# A minibinder interface with nitrogen fixation protein NifHD

The target was nitrogen fixation protein NifHD from Thermodesulfobacteriales.

Target sequence: MSKLCEIMAIVRPNKMLATKKALAEIGLPSFTAFPCFGRGRQAGRVGEISYPISPEVIEKAKDMGPTFIPKRIILAVVPEAMVEKVVQTIIKVNQTGQHGDGKIFVLPVEESYRVRTGEKNLEALF

Starting binder sequence: DEEFRMYMSDDESLEEVLETMKSALDMMEEEIANGGDDPELREAFRRLKRHFLRIKEAMEQQQ

Backbone model:
Amino acid sequence: MSKLCEIMAIVRPNKMLATKKALAEIGLPSFTAFPCFGRGRQAGRVGEISYPISPEVIEKAKDMGPTFIPKRIILAVVPEAMVEKVVQTIIKVNQTGQHGDGKIFVLPVEESYRVRTGEKNLEALF
Amino acid sequence: DEEFRMYMSDDESLEEVLETMKSALDMMEEEIANGGDDPELREAFRRLKRHFLRIKEAMEQQQ
């Protein structure tokens, strides 16, 4: 049994296509992404939704404040051995040196996640 | 075991990260309440909420 970690990355929506492509190139063909909103001065709209959040819920969230900045939360479960490569790949695509580039967290994964999904090994995740 | 690692800094505080995560959690709850009972959505909510609480606790310990 290989040790798993979860990468949570908060990134700009307009970087999602490039991020997906870069992760696929290093062998991480799938991940889950969610819309979210942060405080800030960047104007923007939610551009892409890759999870089943209805348009009505998203539109209601847009009306909640005077200024909001759309962002994406990426969740990817990876083996510990892949963490560094995945992290550096996300950094390469997303970091510009300006405010709002994003943050990446590497977090523990509960064993129950693997049982609930019916997956018992890392090869099935890729 | 309960710790997390951070990479890529963008001048946002952990408090701002938590607010961003809260917006996603709120949208997930609204979708679930509207009958979007997708098991994968509920699992993602559990994972994101656990991460939210882990980061919140770490931030409070730094105060």

All structures and binding outcomes described here were predicted by a computer model rather than measured.

## The two helices

When E to F at position 19 was introduced into the starting binder, predicted binding improved. In the first helix, E19 had formed a salt bridge with target R39. F19 instead lay against target G38, R39, I53 and F68, while binder E16 took up the salt bridge. The ring probably added nonpolar contact without leaving R39 unpaired. This mutant became the baseline.

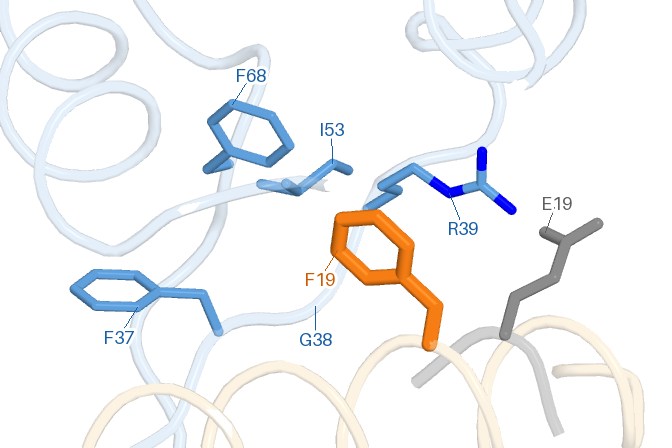
E to F at position 19 near target G38, R39, I53 and F68, with the old side chain gray, the new one orange and target residues blue. Only one of the repeated predictions is pictured each time, with dashes for its possible hydrogen bonds; the text counts only contacts that most of the models share.

Swapped into the baseline, I to V at position 55 severely impaired predicted binding. Both side chains reached target F105 from the second helix, but binder R54 lost target P108, and binder M8 lost target Q95 and K103. Valine, one carbon smaller, may have filled the space less well, although the contacts hardly explained so large an effect. I55 stayed.

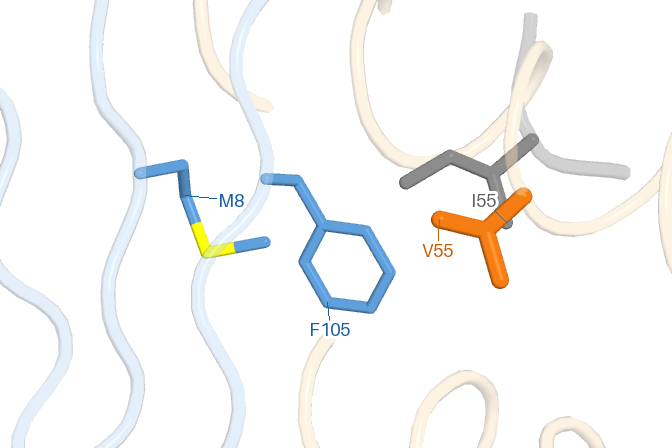
I to V at position 55, with target M8 and F105.

## The strand and its adjoining loop, with the helix faces

The model said M to I at position 6 left the interface about as strong as before. Either residue rested on target F105 from the binder's strand, suggesting that hydrophobic character mattered more here than exact shape. The baseline was unchanged.

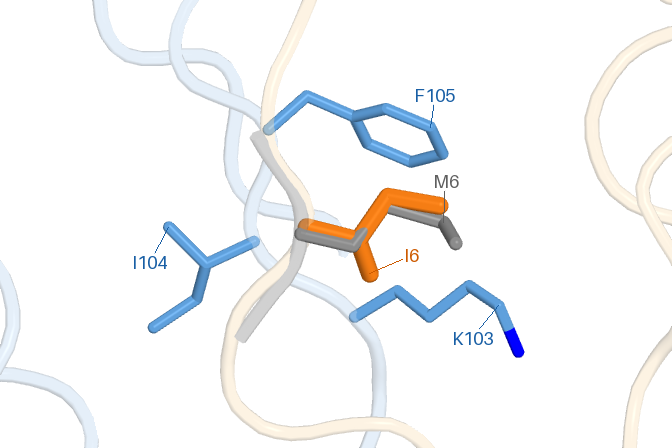
M to I at position 6, with target K103, I104 and F105.

Per the model, E to R at position 12 with E to A at position 43 probably left recognition of the target intact. In the loop, R12 replaced a salt bridge to target K71 with an opposition of like charges, but hydrogen-bonded to the backbone of target R39. In the second helix, A43 gave up target Y113, T117 and a salt bridge to R116. New bonds from binder D11 to target R41 and H99 may have compensated. Neither mutation was kept.

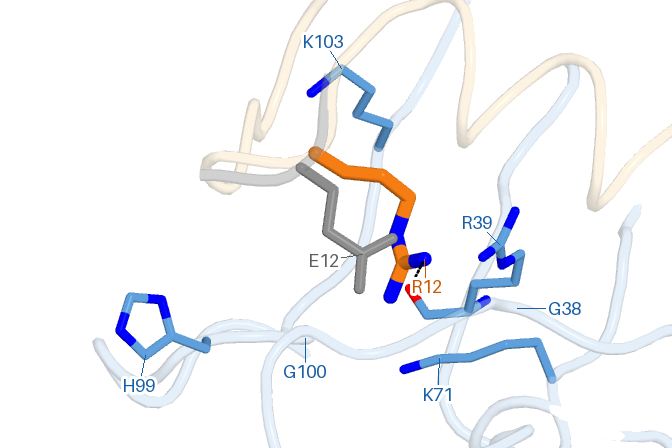
E to R at position 12, with target R39, K71 and K103.

When Y to K at position 7 and T to I at position 20 entered the baseline together, predicted binding fell sharply. Y7 had covered target V87 and V106 and paired its backbone with target I104; K7 made no lasting contact. I20 kept target I10 and C36, exchanging F37 for G38 and I73. Losing the strand pairing seemed the likelier cause, but this mutant could not separate the mutations. Both were discarded.

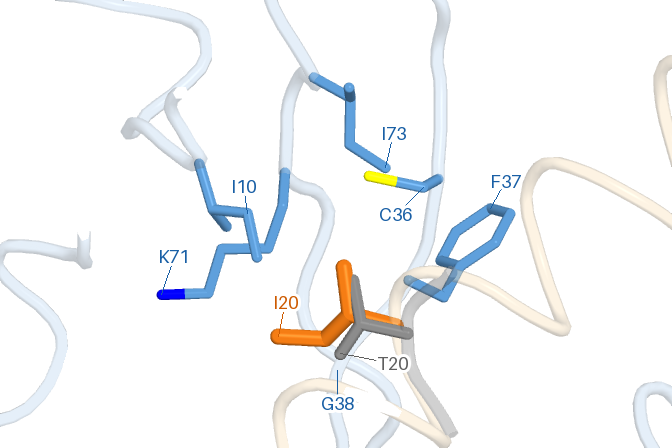
T to I at position 20, with target I10, C36, F37, G38 and I73.

Swapped in together, M to H at position 28 and E to D at position 43 hardly altered predicted binding. H28 left target F34, which binder F45 and L48 now touched. The shorter D43 only grazed target Y113 and R116, again suggesting that the salt bridge to R116 was dispensable. The baseline stood.

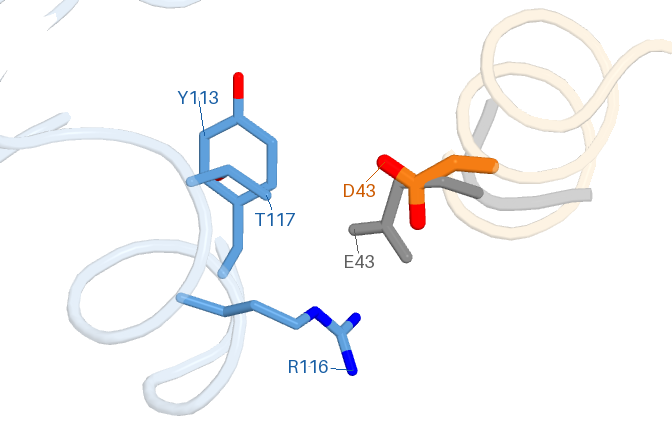
E to D at position 43, with target Y113, R116 and T117.

The model said E to I at position 12 weakened the interface. I12 touched target G100 and G102 but lost the salt bridge to K71, and binder D10 lost its hold on target G102. Because the R12 mutant had also lacked that bridge, a branched, nonpolar residue unsettling the loop seemed the better explanation. E12 was retained.

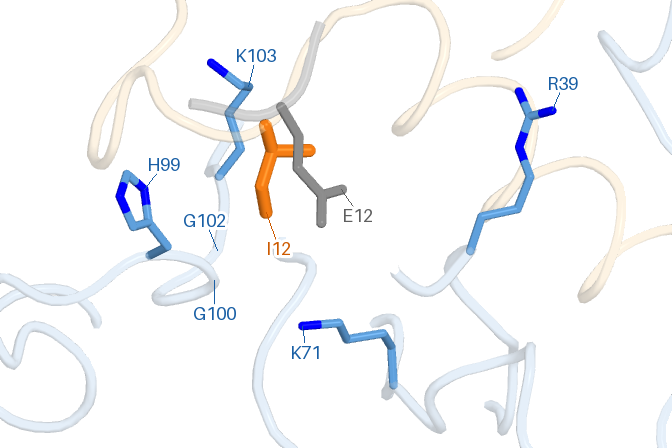
E to I at position 12, with target K71, G100, G102 and K103.

Per the model, L to V at position 48 greatly impaired recognition. V48 still met target I73, yet binder M8 withdrew from target I91, N94 and Q95. Valine is smaller and less suited to helices than leucine, so it may have changed how the whole binder sat. L48 stayed.

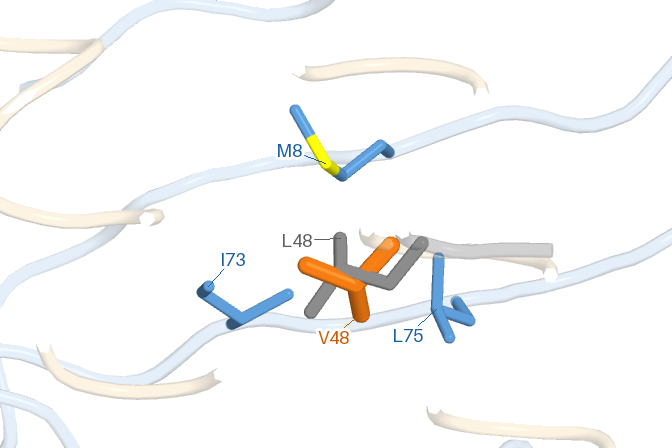
L to V at position 48, with target M8, I73 and L75.

## The strand edge and the helical surface

When E to D at position 2 and Y to R at position 7 were introduced, predicted binding became much weaker. D2 lost contact with target P108. Like lysine before it, R7 abandoned target V87, V106 and the backbone bond to I104. A positive charge appeared ill suited to this hydrophobic patch, although D2 may have contributed. Both mutations were dropped.

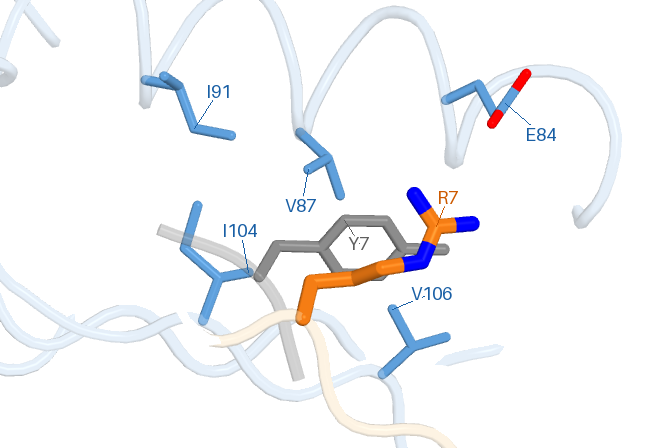
Y to R at position 7, with target V87, I104 and V106.

Swapped into the baseline, R to I at position 5 impaired predicted binding. I5 preserved the strand's backbone hydrogen bond to target V106, but lost the packing against that residue and the salt bridge to target E80. Arginine's long, charged side chain evidently supplied something that backbone pairing could not, and it remained.

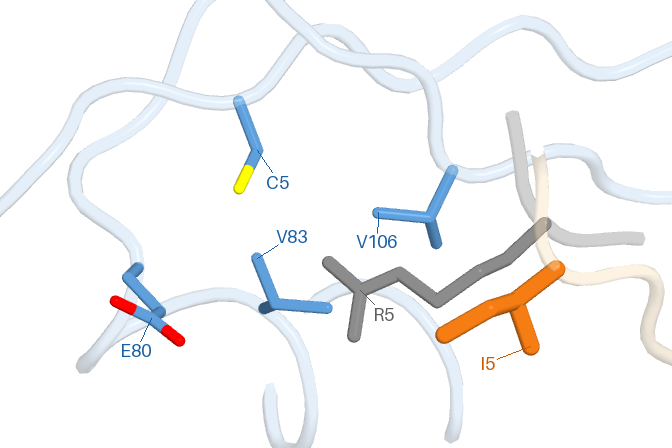
R to I at position 5, with target E80 and V106.

The model said T to W at position 20 with A to W at position 44 greatly weakened the interface. W20 traded target C36 and F37 for G38 and K71, while W44 left target F34 for T32, L75, A76 and V77. Salt bridges from binder R5 and E16 disappeared. One or both bulky rings may have pushed the binder out of place. Neither was kept.

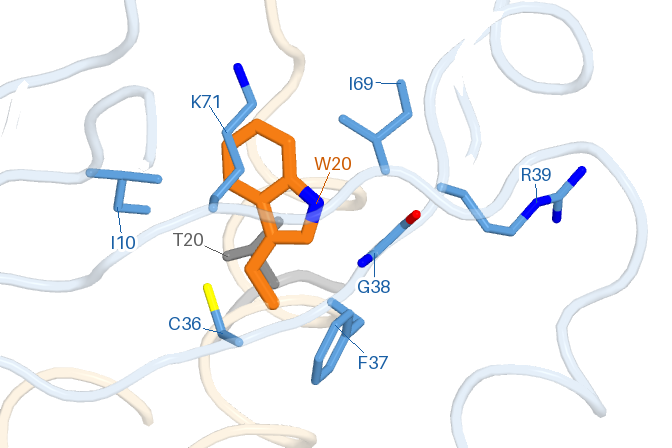
T to W at position 20, with target I10, C36, F37, G38 and K71.

Per the model, T to I at position 20 alone probably left recognition intact. Isoleucine, branched like threonine, again touched target I10, C36, G38 and I73. This tolerance pointed to K7 as the main liability in the earlier double mutant. Binder E12 also lost its bridge to target K71 with no net cost. The baseline kept T20.

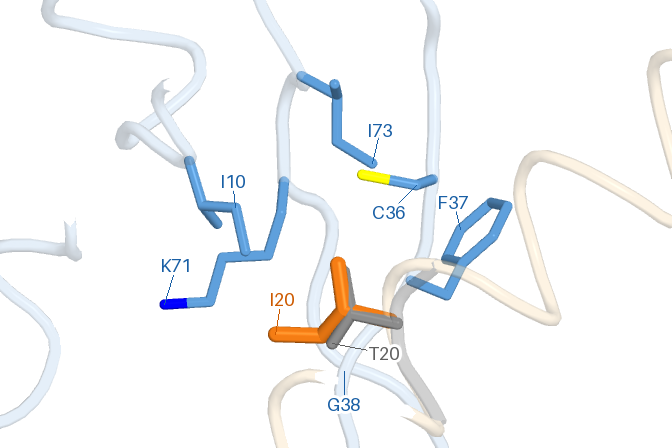
T to I at position 20, with target I10, C36, G38 and I73.

When R to L at position 46 was introduced, predicted binding was essentially unchanged. R46 had sat near the equally positive target R116, whereas L46 made no persistent contact. Any repulsion was presumably weak at this edge of the interface. The mutation was not adopted.

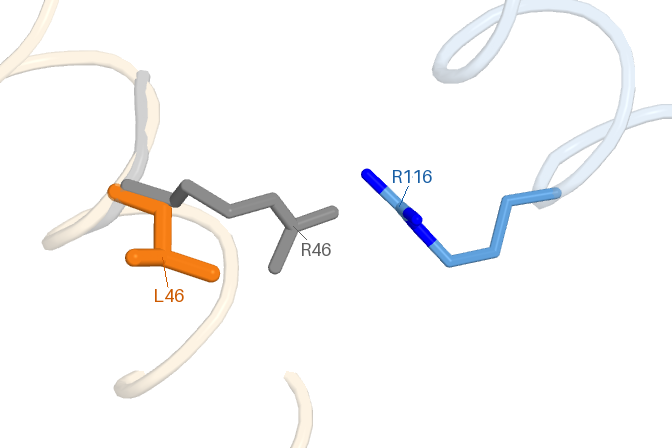
R to L at position 46, with target R116.

Swapped into the baseline, Y to I at position 7 reduced predicted binding. I7 retained target V87 and V106 and the backbone bond to I104, but binder R5 lost target E80, and binder M8 lost target N94 and Q95. Hydrophobicity alone seemed insufficient; the larger aromatic ring may have positioned its neighbors better. Y7 stayed.

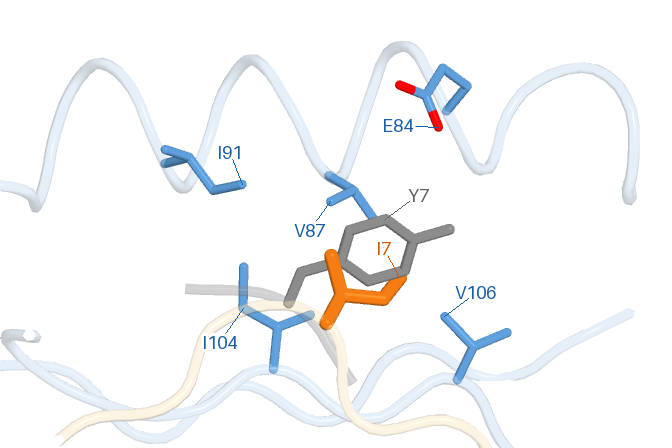
Y to I at position 7, with target V87, I104 and V106.

## The loop and the start of the first helix

The model said S to N at position 9 with E to G at position 15 strengthened the interface. N9, like serine, only brushed target Q95 and G102, and G15 grazed target R39 where glutamate had made no stable contact. Binder D10, however, gained a backbone hydrogen bond to target G100. The benefit may have come through loop shape, and could not be assigned to either mutation. This mutant became the baseline.

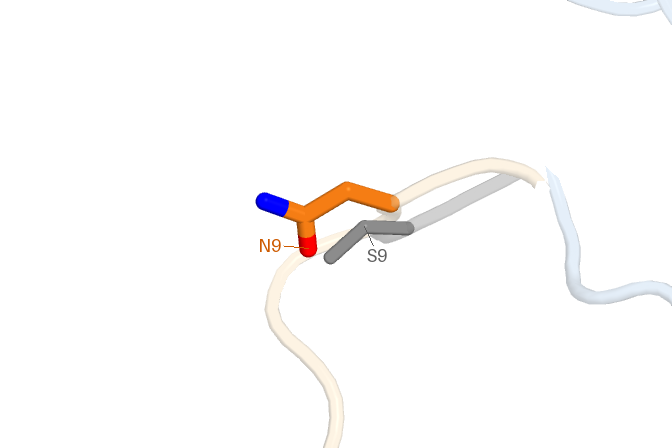
S to N at position 9, with no target residue close enough to be drawn.

Per the model, M to W at position 8 with A to L at position 44 impaired recognition. W8 kept methionine's contacts, including target I91, N94 and Q95, and added K103 and a backbone bond to I104. L44 reached target T32 as well as F34. However, binder D10 lost its bond to target G100, which may have outweighed these gains. Both mutations were set aside.

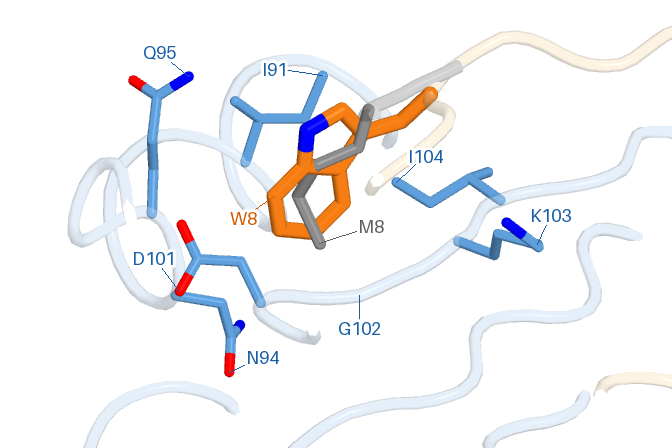
M to W at position 8, with target I91, N94, Q95, K103 and I104.

When M to W at position 8 was introduced alone, predicted binding also weakened. This time W8 rested only on target K103, and binder D10 again lost target G100. The rigid ring therefore seemed to disturb the loop wherever it settled, while flexible methionine fitted. M8 remained in the binder.

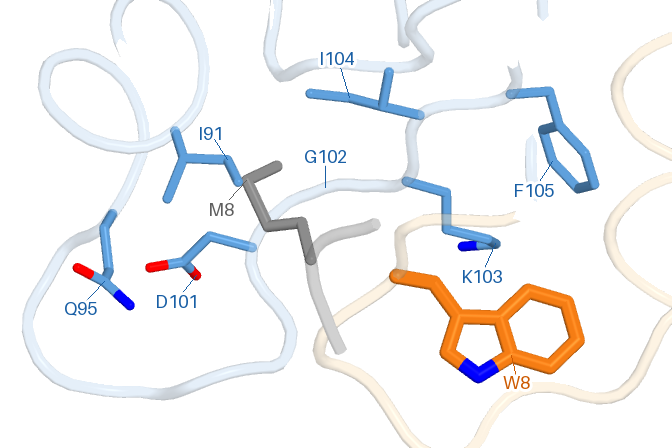
M to W at position 8, with target I91, Q95, K103 and I104.

Swapped into the baseline, D to N at position 10 drastically impaired predicted binding. D10 had hydrogen-bonded to target G100 and G102 and formed a salt bridge with target K103. N10, similar in size but neutral, made only glancing contacts. The negative charge probably anchored this whole network, and D10 was kept.

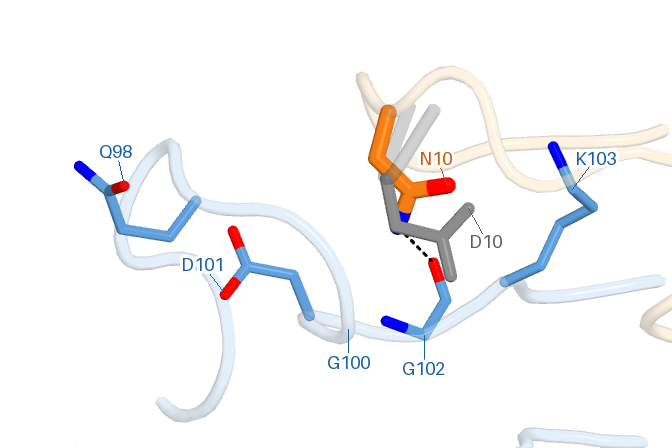
D to N at position 10, with target G100, D101, G102 and K103.

## The N terminus and the second helix

The model said D to S at position 1 with H to W at position 51 left the interface about equally strong. S1 lost a faint contact with target P108. W51 preserved the hydrogen bond to target E6 and spread onto target M8, F105 and V106, but binder R47 and R50 lost packing on target E6 and E110, respectively. Gains and losses may have canceled, and the baseline was unchanged.

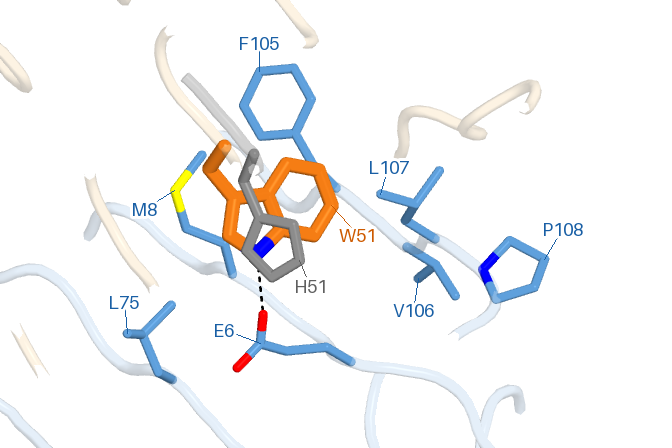
H to W at position 51, with target E6, M8, F105, V106 and L107.

## The interface as a whole

The best design carried S to N at position 9, E to G at position 15 and E to F at position 19. It was predicted to bind far better than the starting binder, with a confidently modelled interface.

Final binder sequence: DEEFRMYMNDDESLGEVLFTMKSALDMMEEEIANGGDDPELREAFRRLKRHFLRIKEAMEQQQ

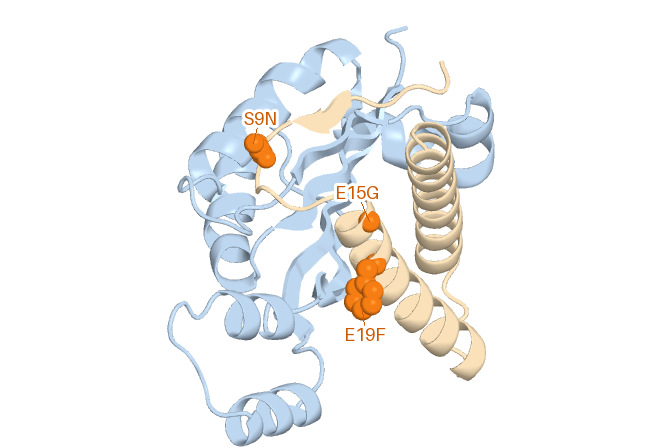
The final complex, with the target pale blue, the binder pale orange and side chains that differ from the start as orange spheres.

The predictions favored a binder strand paired with target I104 and V106, carrying arginine at position 5 for target E80 and tyrosine at position 7 over target V87. In the loop, they favored flexible methionine at position 8, aspartate at position 10 for target K103 and a polar residue at position 12, with N9 and G15 supported only as a pair. On the helices, they favored an aromatic ring at position 19 near target F68, leucine at position 48 against target I73 and isoleucine at position 55 against target F105.

Binder positions 6, 20, 28, 43, 46 and 51 tolerated some change, sometimes tested only in pairs. The predictions argued against positive charge at position 7, tryptophan at position 8 or at positions 20 and 44 together, neutralizing D10, and shortening L48 or I55 to valine.